Designing a minibinder against ribose 5-phosphate isomerase A

How do you bind a surface that mixes arginine-rich helices with loops of proline, alanine and glycine? Arginine carries a charge on a long, flexible stalk, while the loops offer small nonpolar patches and exposed backbone. That is the problem posed by this site on ribose 5-phosphate isomerase A from Actinomycetota.

The target sequence: MDVEQEKRLAAEAAAELVEDGMTVGLGTGSTVRYLLPALARRRLRIICVATSPRTMRAASELGLDVRPFDTLDHLDITIDGADQIAPDGWLVKGGGGAHTREKIVAAAASRFIVIADSRKPVDALHGPVPLELLEFGLPATLRRLEPVAVRAAPRSPDGGILADYHGEVEDPATLAERLSATPGVVGHGLFPPRLVASVLVGRGDSIERRAVQDLP

The starting minibinder, 89 residues long: MDYDFDFDNDDGFSYREVEDYLAFLIKDLLGDDLDEDEIDKLIDYIYYLMYYLNMNFSEFVAMVDDEEAYEELKKAMKKFLKNIRERRV

Modelled complex:
């Protein structure tokens, strides 16, 4: 198994889904970085929004038109990776610390396409679940979230504290609801299937394609 | 917030030059026992650190020339590496 080849194959397949005139959300991580050259080679007239400074710099250098996400209220397509992909389309994302921005960009898109290598599908989601927390009242927020640990990491791009929820992920929907409702939680790494249009998984020399939500 | 990450305009370094320097610095800080996924995440770490500190690449390079700052970065990145290895399980 060649993980880098699997990432490239998934990313190249996703690049073919982008059409001239689209507004495009670009995720983070090494799989997305294979997407950028593939997309740039198509020479499309597209407007891109990036979820991290590194993606922004890489895409801009390749000549993609990358803009702040401050005037558009909608994207045609977003392409991003995931840390875990459950059979029903629930995801864990945010091992890299950008999950809040990634979720905003995914939710703004008509189609959110997940690209991954063969290590990412799992039988059931497991922790840790990434969190972004406000600094105000952090000890009280952490107490409500036990078991939780603050990461040895820089702040998020938006200044939040990165942490990990270490409890069980028995029912992702119930856990996501609880995390979203907890005061001090800016965001979390559980992404529901209703955000996901399809998943492209590289497996050896081929691509597995799964529709999750088939809506315009 | 102004989302301007174009280091080429600020300090004259291309994306490739930044990536090569950061990969080199990471190996200098942490040694050669790192896989590609780990190096990738460690580069992300530095991008987020620069962004949070409002620091361009030139300023970052100047900061790590200082022995105390270099050792502090090394310690912080060792903790981060341990953290990402623990999360992989």
């Amino acid at each position: 198994m060649d993980v880098e080849q699997e990432k490239r194959l998934a990313a190249e397949a996703a690049a073919e889904l982008v059409e001239d005139g689209m507004t495009v959300g670009l995720g983070t991580g090494s799989t997305v970085r294979y997407l950028l050259p593939a997309l740039a080679r198509r020479r499309l007239r597209i407007i891109c929004v990036a979820t991290s400074p590194r993606t922004m710099r890489a895409a801009s250098e390749l000549g993609l038109d990358v803009r702040p996400f401050d005037t558009l209220d909608h994207l045609d397509i977003t392409i991003d990776g995931a840390d875990q992909i459950a059979p029903d389309g629930w995801l864990v994302k945010g091992g890299g610390g950008a999950h809040t921005r990634e979720k905003i960009v995914a939710a703004a898109a008509s189609r959110f396409i997940v690209i991954a290598d063969s290590r990412k599908p799992v039988d059931a989601l497991h922790g840790p679940v990434p969190l972004e927390l406000l600094e105000f009242g952090l000890p009280a927020t952490l107490r409500r979230l036990e078991p939780v640990a603050v990461r040895a990491a820089p702040r998020s791009p938006d200044g939040g504290i990165l942490a990990d929820y270490h409890g069980e992920v028995e029912d992702p929907a119930t856990l996501a609801e609880r995390l979203s409702a907890t005061p001090g939680v800016v965001g979390h790494g559980l992404f529901p299937p209703r955000l996901v249009a399809s998943v492209l998984v590289g497996r050896g020399d081929s691509i597995e394609r799964r529709a999750v939500q088939d809506l315009p | 917030m102004d989302y301007d990450f174009d280091f080429d305009n600020d300090d004259g370094f291309s994306y490739r030059e930044v990536e090569d320097y950061l990969a080199f610095l990471i190996k200098d800080l942490l040694g050669d026992d790192l896989d590609e996924d780990e190096i990738d995440k460690l580069i992300d770490y530095i991008y987020y650190l620069m962004y949070y500190l409002n620091m361009n690449f030139s300023e970052f390079v100047a900061m790590v020339d200082d022995e105390e700052a270099y050792e502090e970065l090394k310690k912080a990145m060792k903790k981060f590496l341990k953290n990402i290895r623990e999360r992989r399980v």

All structures and binding effects here are computed estimates that experiments would have to confirm. Each mutant is built from and compared with the parent, meaning the best design so far.

The D44V/N83E mutant is predicted to perform far worse than the parent. Binder Asp44 normally forms a salt bridge with target Arg54, while binder Asn83 only grazes the target. The mutant has no reliable bound structure. Valine cannot keep that bridge, which is my likeliest explanation, though N83E may contribute.

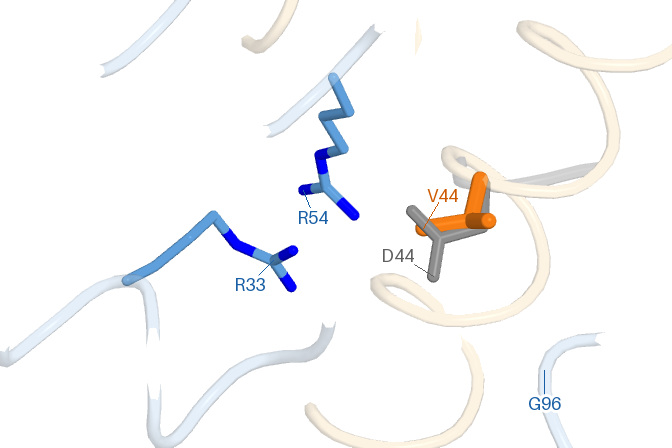
D44V near target Arg33, Arg54 and Gly96, with the old side chain gray, the new one orange and target residues blue. These views use one predicted model apiece and draw its polar contacts as dashes; the text counts only contacts that most of the models share.

As a result of I43W and Y51I, predicted affinity decreases. Binder position 43 rests against target Arg54 either way. Tyr51, however, covers target Pro53 and Pro157, and isoleucine reaches only Pro53. Binder Asp40 also loses its backbone hydrogen bond with Arg54, and new contacts around target Ser30 apparently fail to compensate.

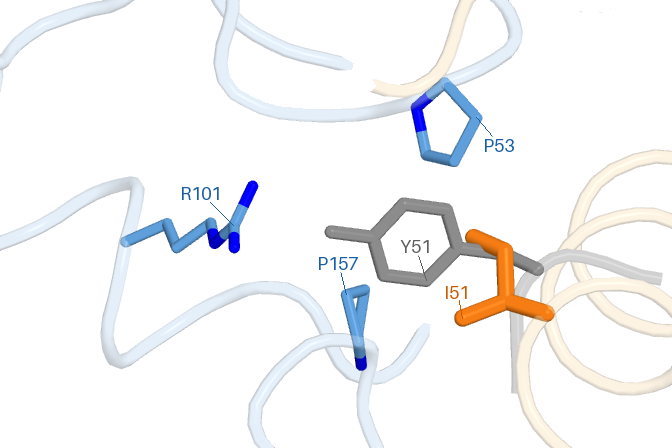
Y51I with target Pro53, Arg101 and Pro157.

Combining Y15M and N83Y yields a binder predicted to be about equivalent to the parent. Methionine keeps the packing against target Arg57 and Ala58 and the backbone hydrogen bond with Glu61, but stops packing against that glutamate. Binder Tyr83 gains hydrogen bonds to target Arg151 and Asp164, while binder Arg87 loses packing on Asp164. These changes may cancel, and the parent stays.

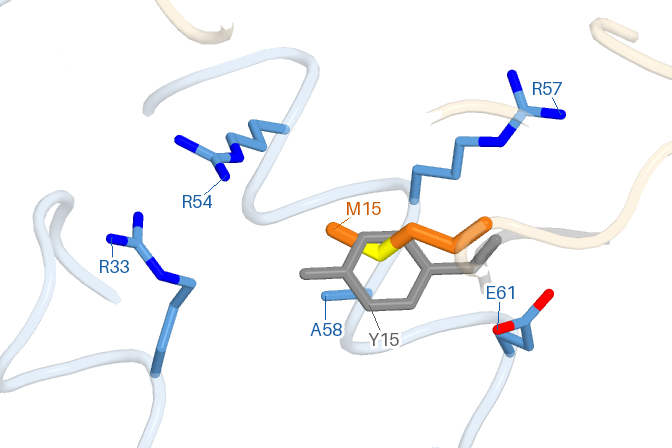
Y15M with target Arg57, Ala58 and Glu61.

The D11N/I43A/N83L mutant underperforms the parent by a wide margin in predicted binding, and cannot be placed with confidence. Binder Asp11 and Asn83 hardly meet the target, whereas Ile43 lies against target Arg54. I suspect alanine is too short to replace it, but the substitutions aren't tested separately.

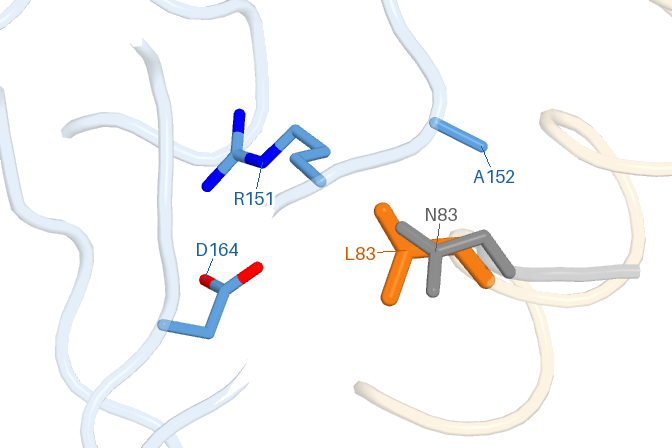
N83L with target Arg151, Ala152 and Asp164.

With Y3T, R16N and V18D, the binder's modelled hold loosens. The first two give up marginal contacts. Asp18 gains a salt bridge to target Arg57, but binder Tyr15 loses its backbone hydrogen bond with target Glu61. An added charge pair may not pay for disturbing its neighbours.

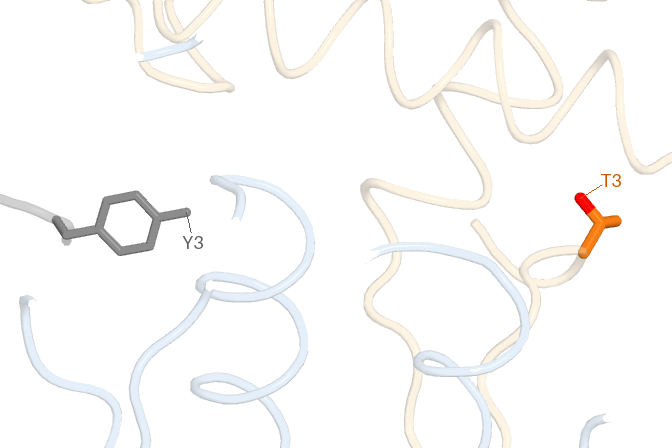
Y3T, with no target residue close enough to draw.

Here's my read on F7K with D37E: probably no real difference in predicted affinity. Binder position 7 stops packing against target Arg57, which instead engages binder Asp8 and Asp11. The longer Glu37 reaches target Arg119 for a salt bridge. It looks like an even trade of packing for polar contacts, and neither substitution is kept.

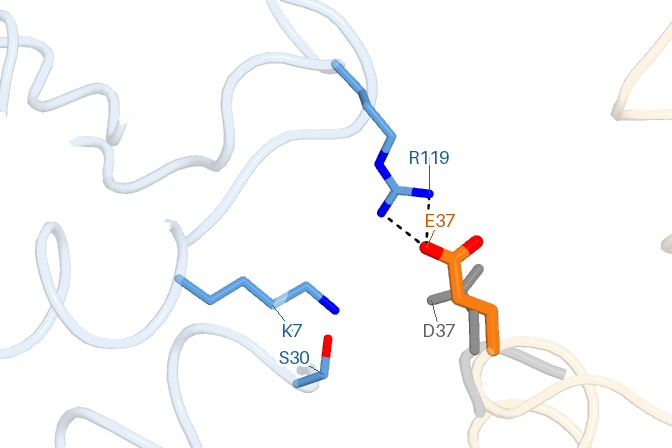
D37E with target Lys7, Ser30 and Arg119.

The Y3W/Y15I/I43W mutant is computed to perform far worse than the parent, with no convincing complex. In the binder's first helix, Tyr15 normally spans target Arg57, Ala58 and Glu61. Branched isoleucine may be a poor replacement for that flat ring, although either tryptophan could also interfere.

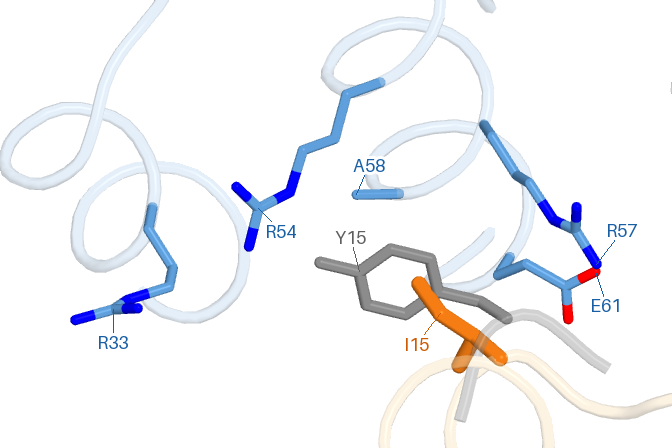
Y15I with target Arg57, Ala58 and Glu61.

As a result of Y15F and V89Q, predicted affinity increases, and this mutant becomes the parent. Phe15 keeps the tyrosine's contacts, so the hydroxyl seems dispensable. The binder's last residue loses a faint contact with target His126, and binder Asp11 gains a salt bridge to target Arg57. I can't credit either substitution alone.

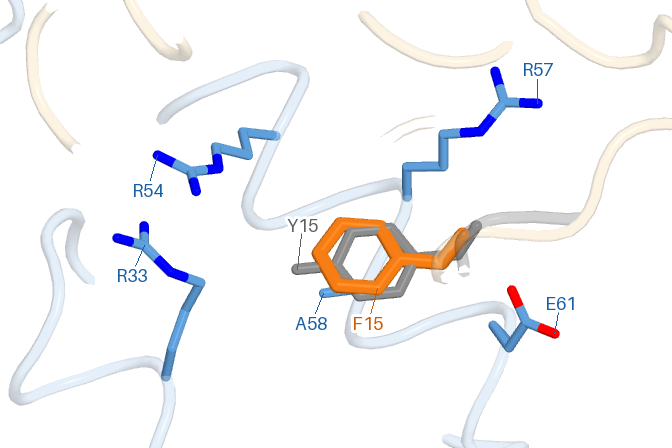
Y15F with target Arg57, Ala58 and Glu61.

Applying Y3N and Y47W yields a binder predicted to be tighter, and both carry forward. In the second helix, Trp47 meets target Pro53, Arg54 and Arg57 just as tyrosine does, but its larger ring may cover the proline and arginine stalks better. Binder Phe15 now reaches Arg54 too. The gain comes despite less contact between Asn3 and target Pro68 and loss of the binder's Asp11 bridge.

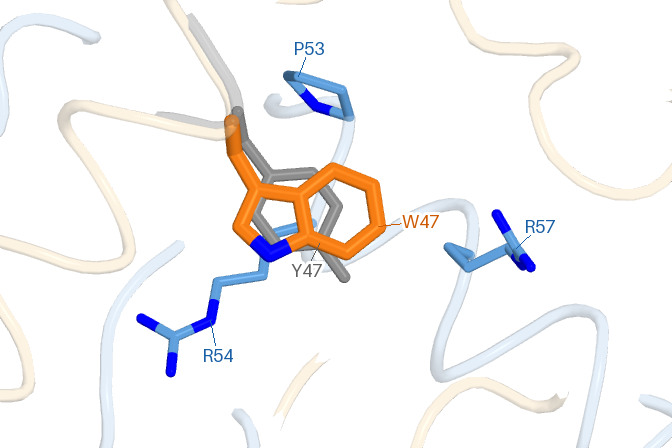
Y47W with target Pro53, Arg54 and Arg57.

The R16N/E19Y/W47D mutant falls far short of the parent in predicted binding, and its placement is uncertain. Binder Arg16 is peripheral, but E19Y removes a salt bridge to target Arg54 and W47D removes the ring lying against it. Offering the arginines an aspartate apparently cannot make up for both.

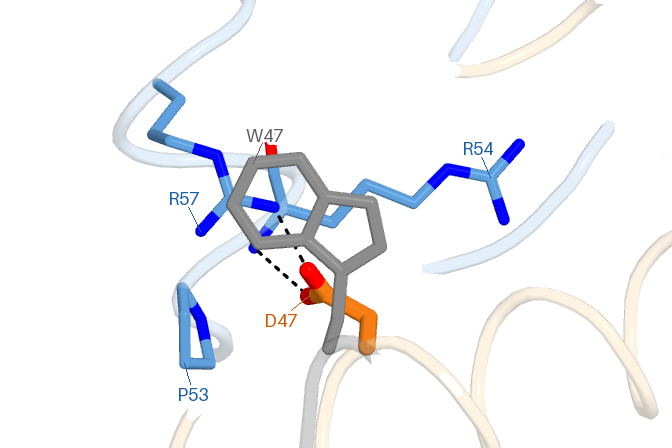
W47D with target Pro53, Arg54 and Arg57.

With F7T, S14T and A76L, the modelled hold tightens, giving a new parent. Direct contacts don't explain it: position 7 lets go of target Pro53, Thr14 remains marginal, and Leu76 has no stable target contact. The benefit may be indirect, since binder Asp11 regains its bridge to target Arg57 and binder Tyr48 now packs against target Gly96 and hydrogen bonds to its backbone.

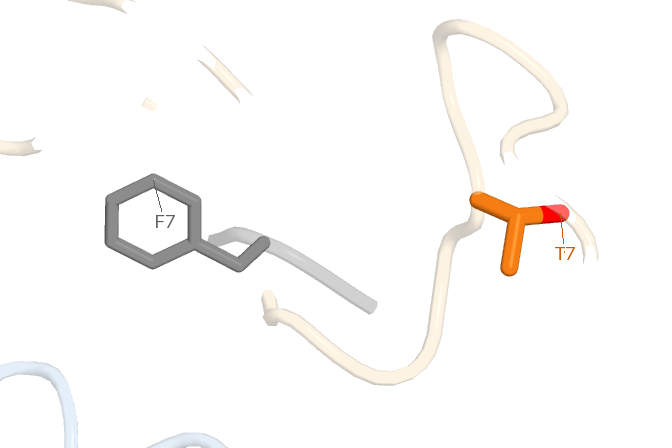
F7T, with no target residue near enough to show.

My read on F5L, Y52L and R87E is that predicted affinity probably stays about the same. Binder position 5 moves from target Ser60, Glu61 and Gly63 to a patch around Pro53 and Met56. Leu52 keeps target Arg155 and trades Gly159 for Pro157. Glu87 escapes repulsion from target Arg151 but turns a salt bridge with Asp164 into a like-charge pairing. Binder Lys41 gains a hydrogen bond to target Gly95 as Tyr48 releases Gly96. These exchanges seem to balance, and the parent stays.

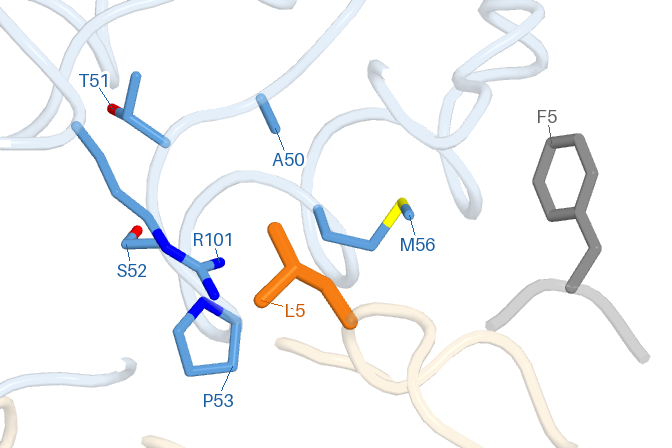
F5L with target Ala50, Ser52, Pro53 and Met56.

The F15H/Y48E mutant is predicted to perform far worse than the parent, leaving no trustworthy complex to inspect. Binder Phe15 normally covers target Arg54, Arg57 and Ala58, while Tyr48 lies among target Gly96, Gly97, Pro154 and Pro157. Those loop residues offer glutamate no countercharge, so burying it is probably costly, and the polar histidine may add to the loss.

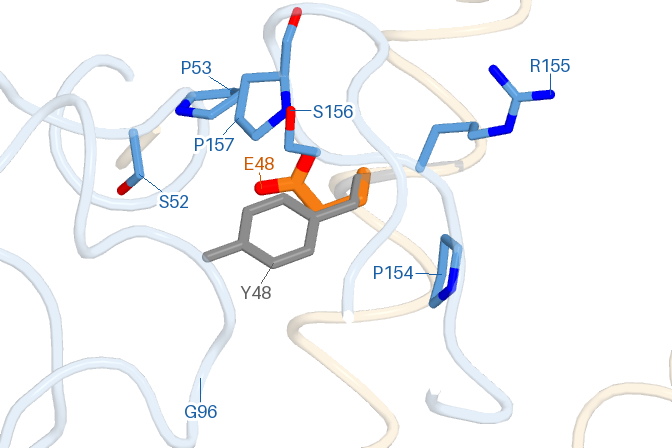
Y48E with target Gly96, Pro154 and Pro157.

After E36K and F80Y, predicted affinity holds. Binder position 36, previously free of steady contacts, gains a salt bridge to target Glu4, perhaps too exposed to matter. Tyr80 covers target Ala152, Ala153 and Pro154 as phenylalanine does. Neither is kept.

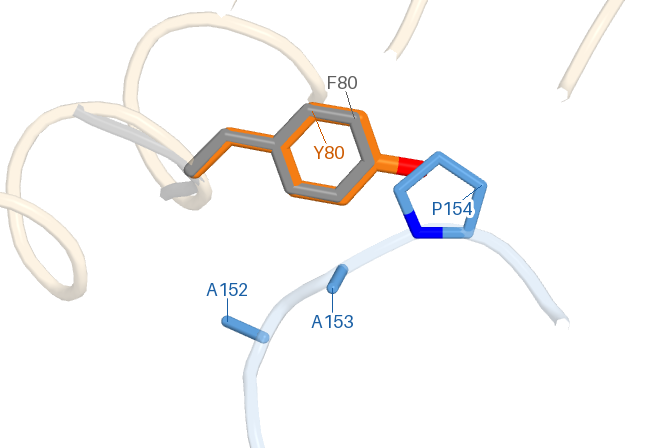
F80Y with target Ala152, Ala153 and Pro154.

Introducing E19W and Y52E yields a binder expected to be far looser, with no dependable bound position. The binder's Glu19 bridge to target Arg54 goes, along with the Tyr52 ring against target Arg155 and Gly159. Leucine is tolerated at position 52 in an earlier mutant, so packing may matter more there than charge, though E19W could explain the loss too.

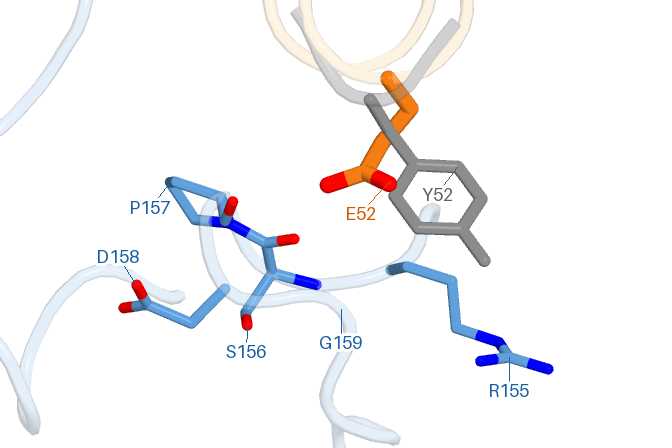
Y52E with target Arg155, Pro157 and Gly159.

The F5L/F15H mutant greatly underperforms the parent in computed binding. Leu5 leaves its old patch for target Met56. His15 keeps target Arg57 and Ala58 and packs against Glu61 but loses Arg54, and binder Asp37 loses a bridge to target Arg119. Since F5L also appears in a neutral mutant and F15H only in poor ones, I suspect histidine's smaller, more polar ring.

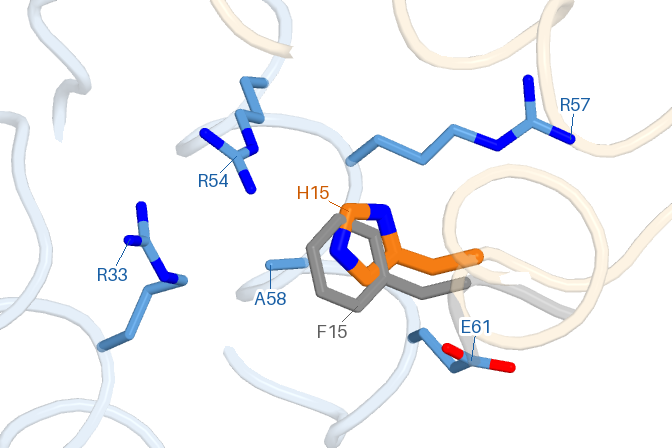
F15H with target Arg54, Arg57, Ala58 and Glu61.

With Y45W and Y48V, the predicted hold loosens. Trp45 keeps the tyrosine's contacts with target Ala153 and Pro154. Val48 retains only target Pro157, giving up the Gly96 hydrogen bond and the remaining packing, so lost reach is the likely cause. Binder Leu49 also loses Pro154, while Asn83 picks up target Arg151.

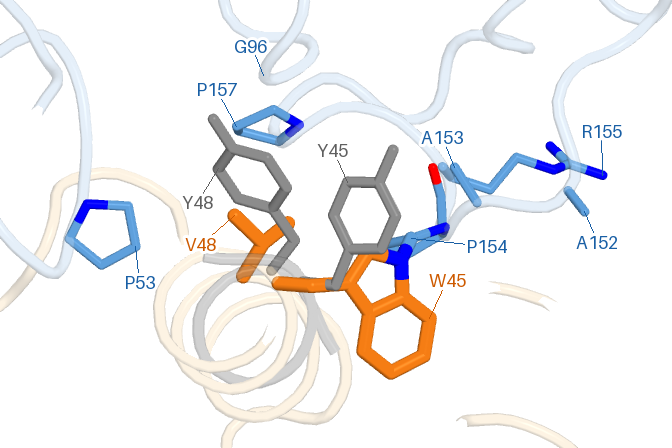
Y48V and Y45W with target Gly96, Ala153, Pro154 and Pro157.

Here's my read on K41R, Y45F and Y48I: probably a large loss in predicted affinity. No reliable complex emerges. Binder Lys41 only brushes target Gly95, and Phe45 preserves a ring, so I suspect Ile48, which lacks both the length and the hydroxyl that tyrosine offers target Gly96.

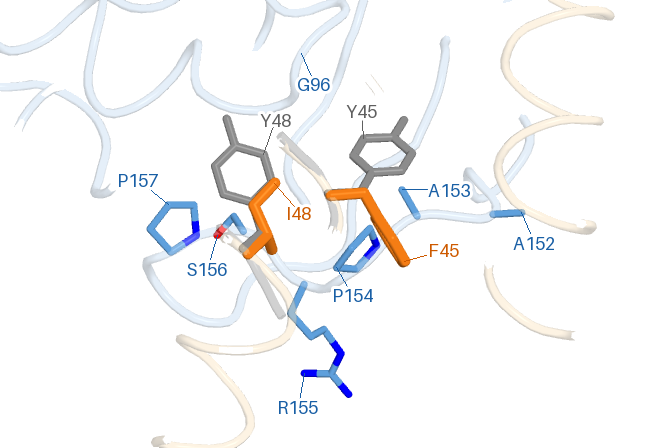
Y48I and Y45F with target Gly96, Ala153, Pro154 and Pro157.

The best design overall carries Y3N, F7T, S14T, Y15F, Y47W, A76L and V89Q. It is predicted to bind far better than the start, with a confidently modelled interface.

Its sequence: MDNDFDTDNDDGFTFREVEDYLAFLIKDLLGDDLDEDEIDKLIDYIWYLMYYLNMNFSEFVAMVDDEEAYEELKKLMKKFLKNIRERRQ

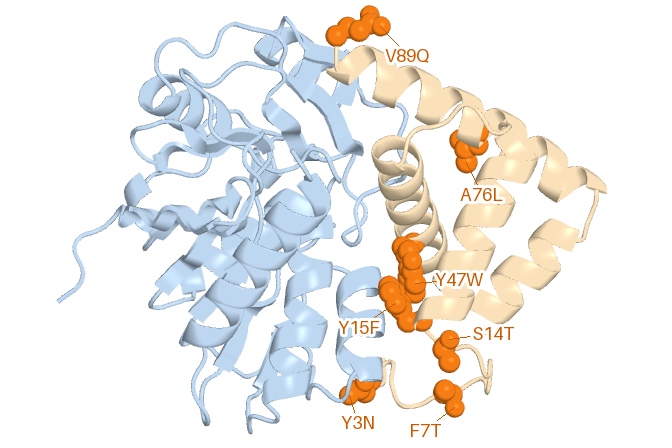
The final complex, with the target pale blue, the binder pale orange and the side chains that differ from the start as orange spheres.

The predictions favor a binder that meets the target's arginines with both acids and rings. Binder Glu19, Asp40 and Asp44 pair with target Arg54, while Asp40 also reaches target Arg33, Asp11 target Arg57 and Asp37 target Arg119. Binder Phe15, Ile43 and Trp47 supply the nonpolar cover around Arg54. Against the target's loops, the models favor aromatic side chains at binder positions 45 and 80, a packing side chain at 52, and tyrosines at 48 and 51, with Tyr48 also bonding to the target backbone.

Substitutions come in groups here, so individual blame remains an inference. Still, the predictions argue against removing the acids around target Arg54, shrinking binder Ile43 or Tyr51, putting histidine or isoleucine at position 15, replacing Tyr48 with a branched aliphatic residue, or placing acids at 47, 48 or 52. Extra salt bridges at the rim bring no clear predicted gain.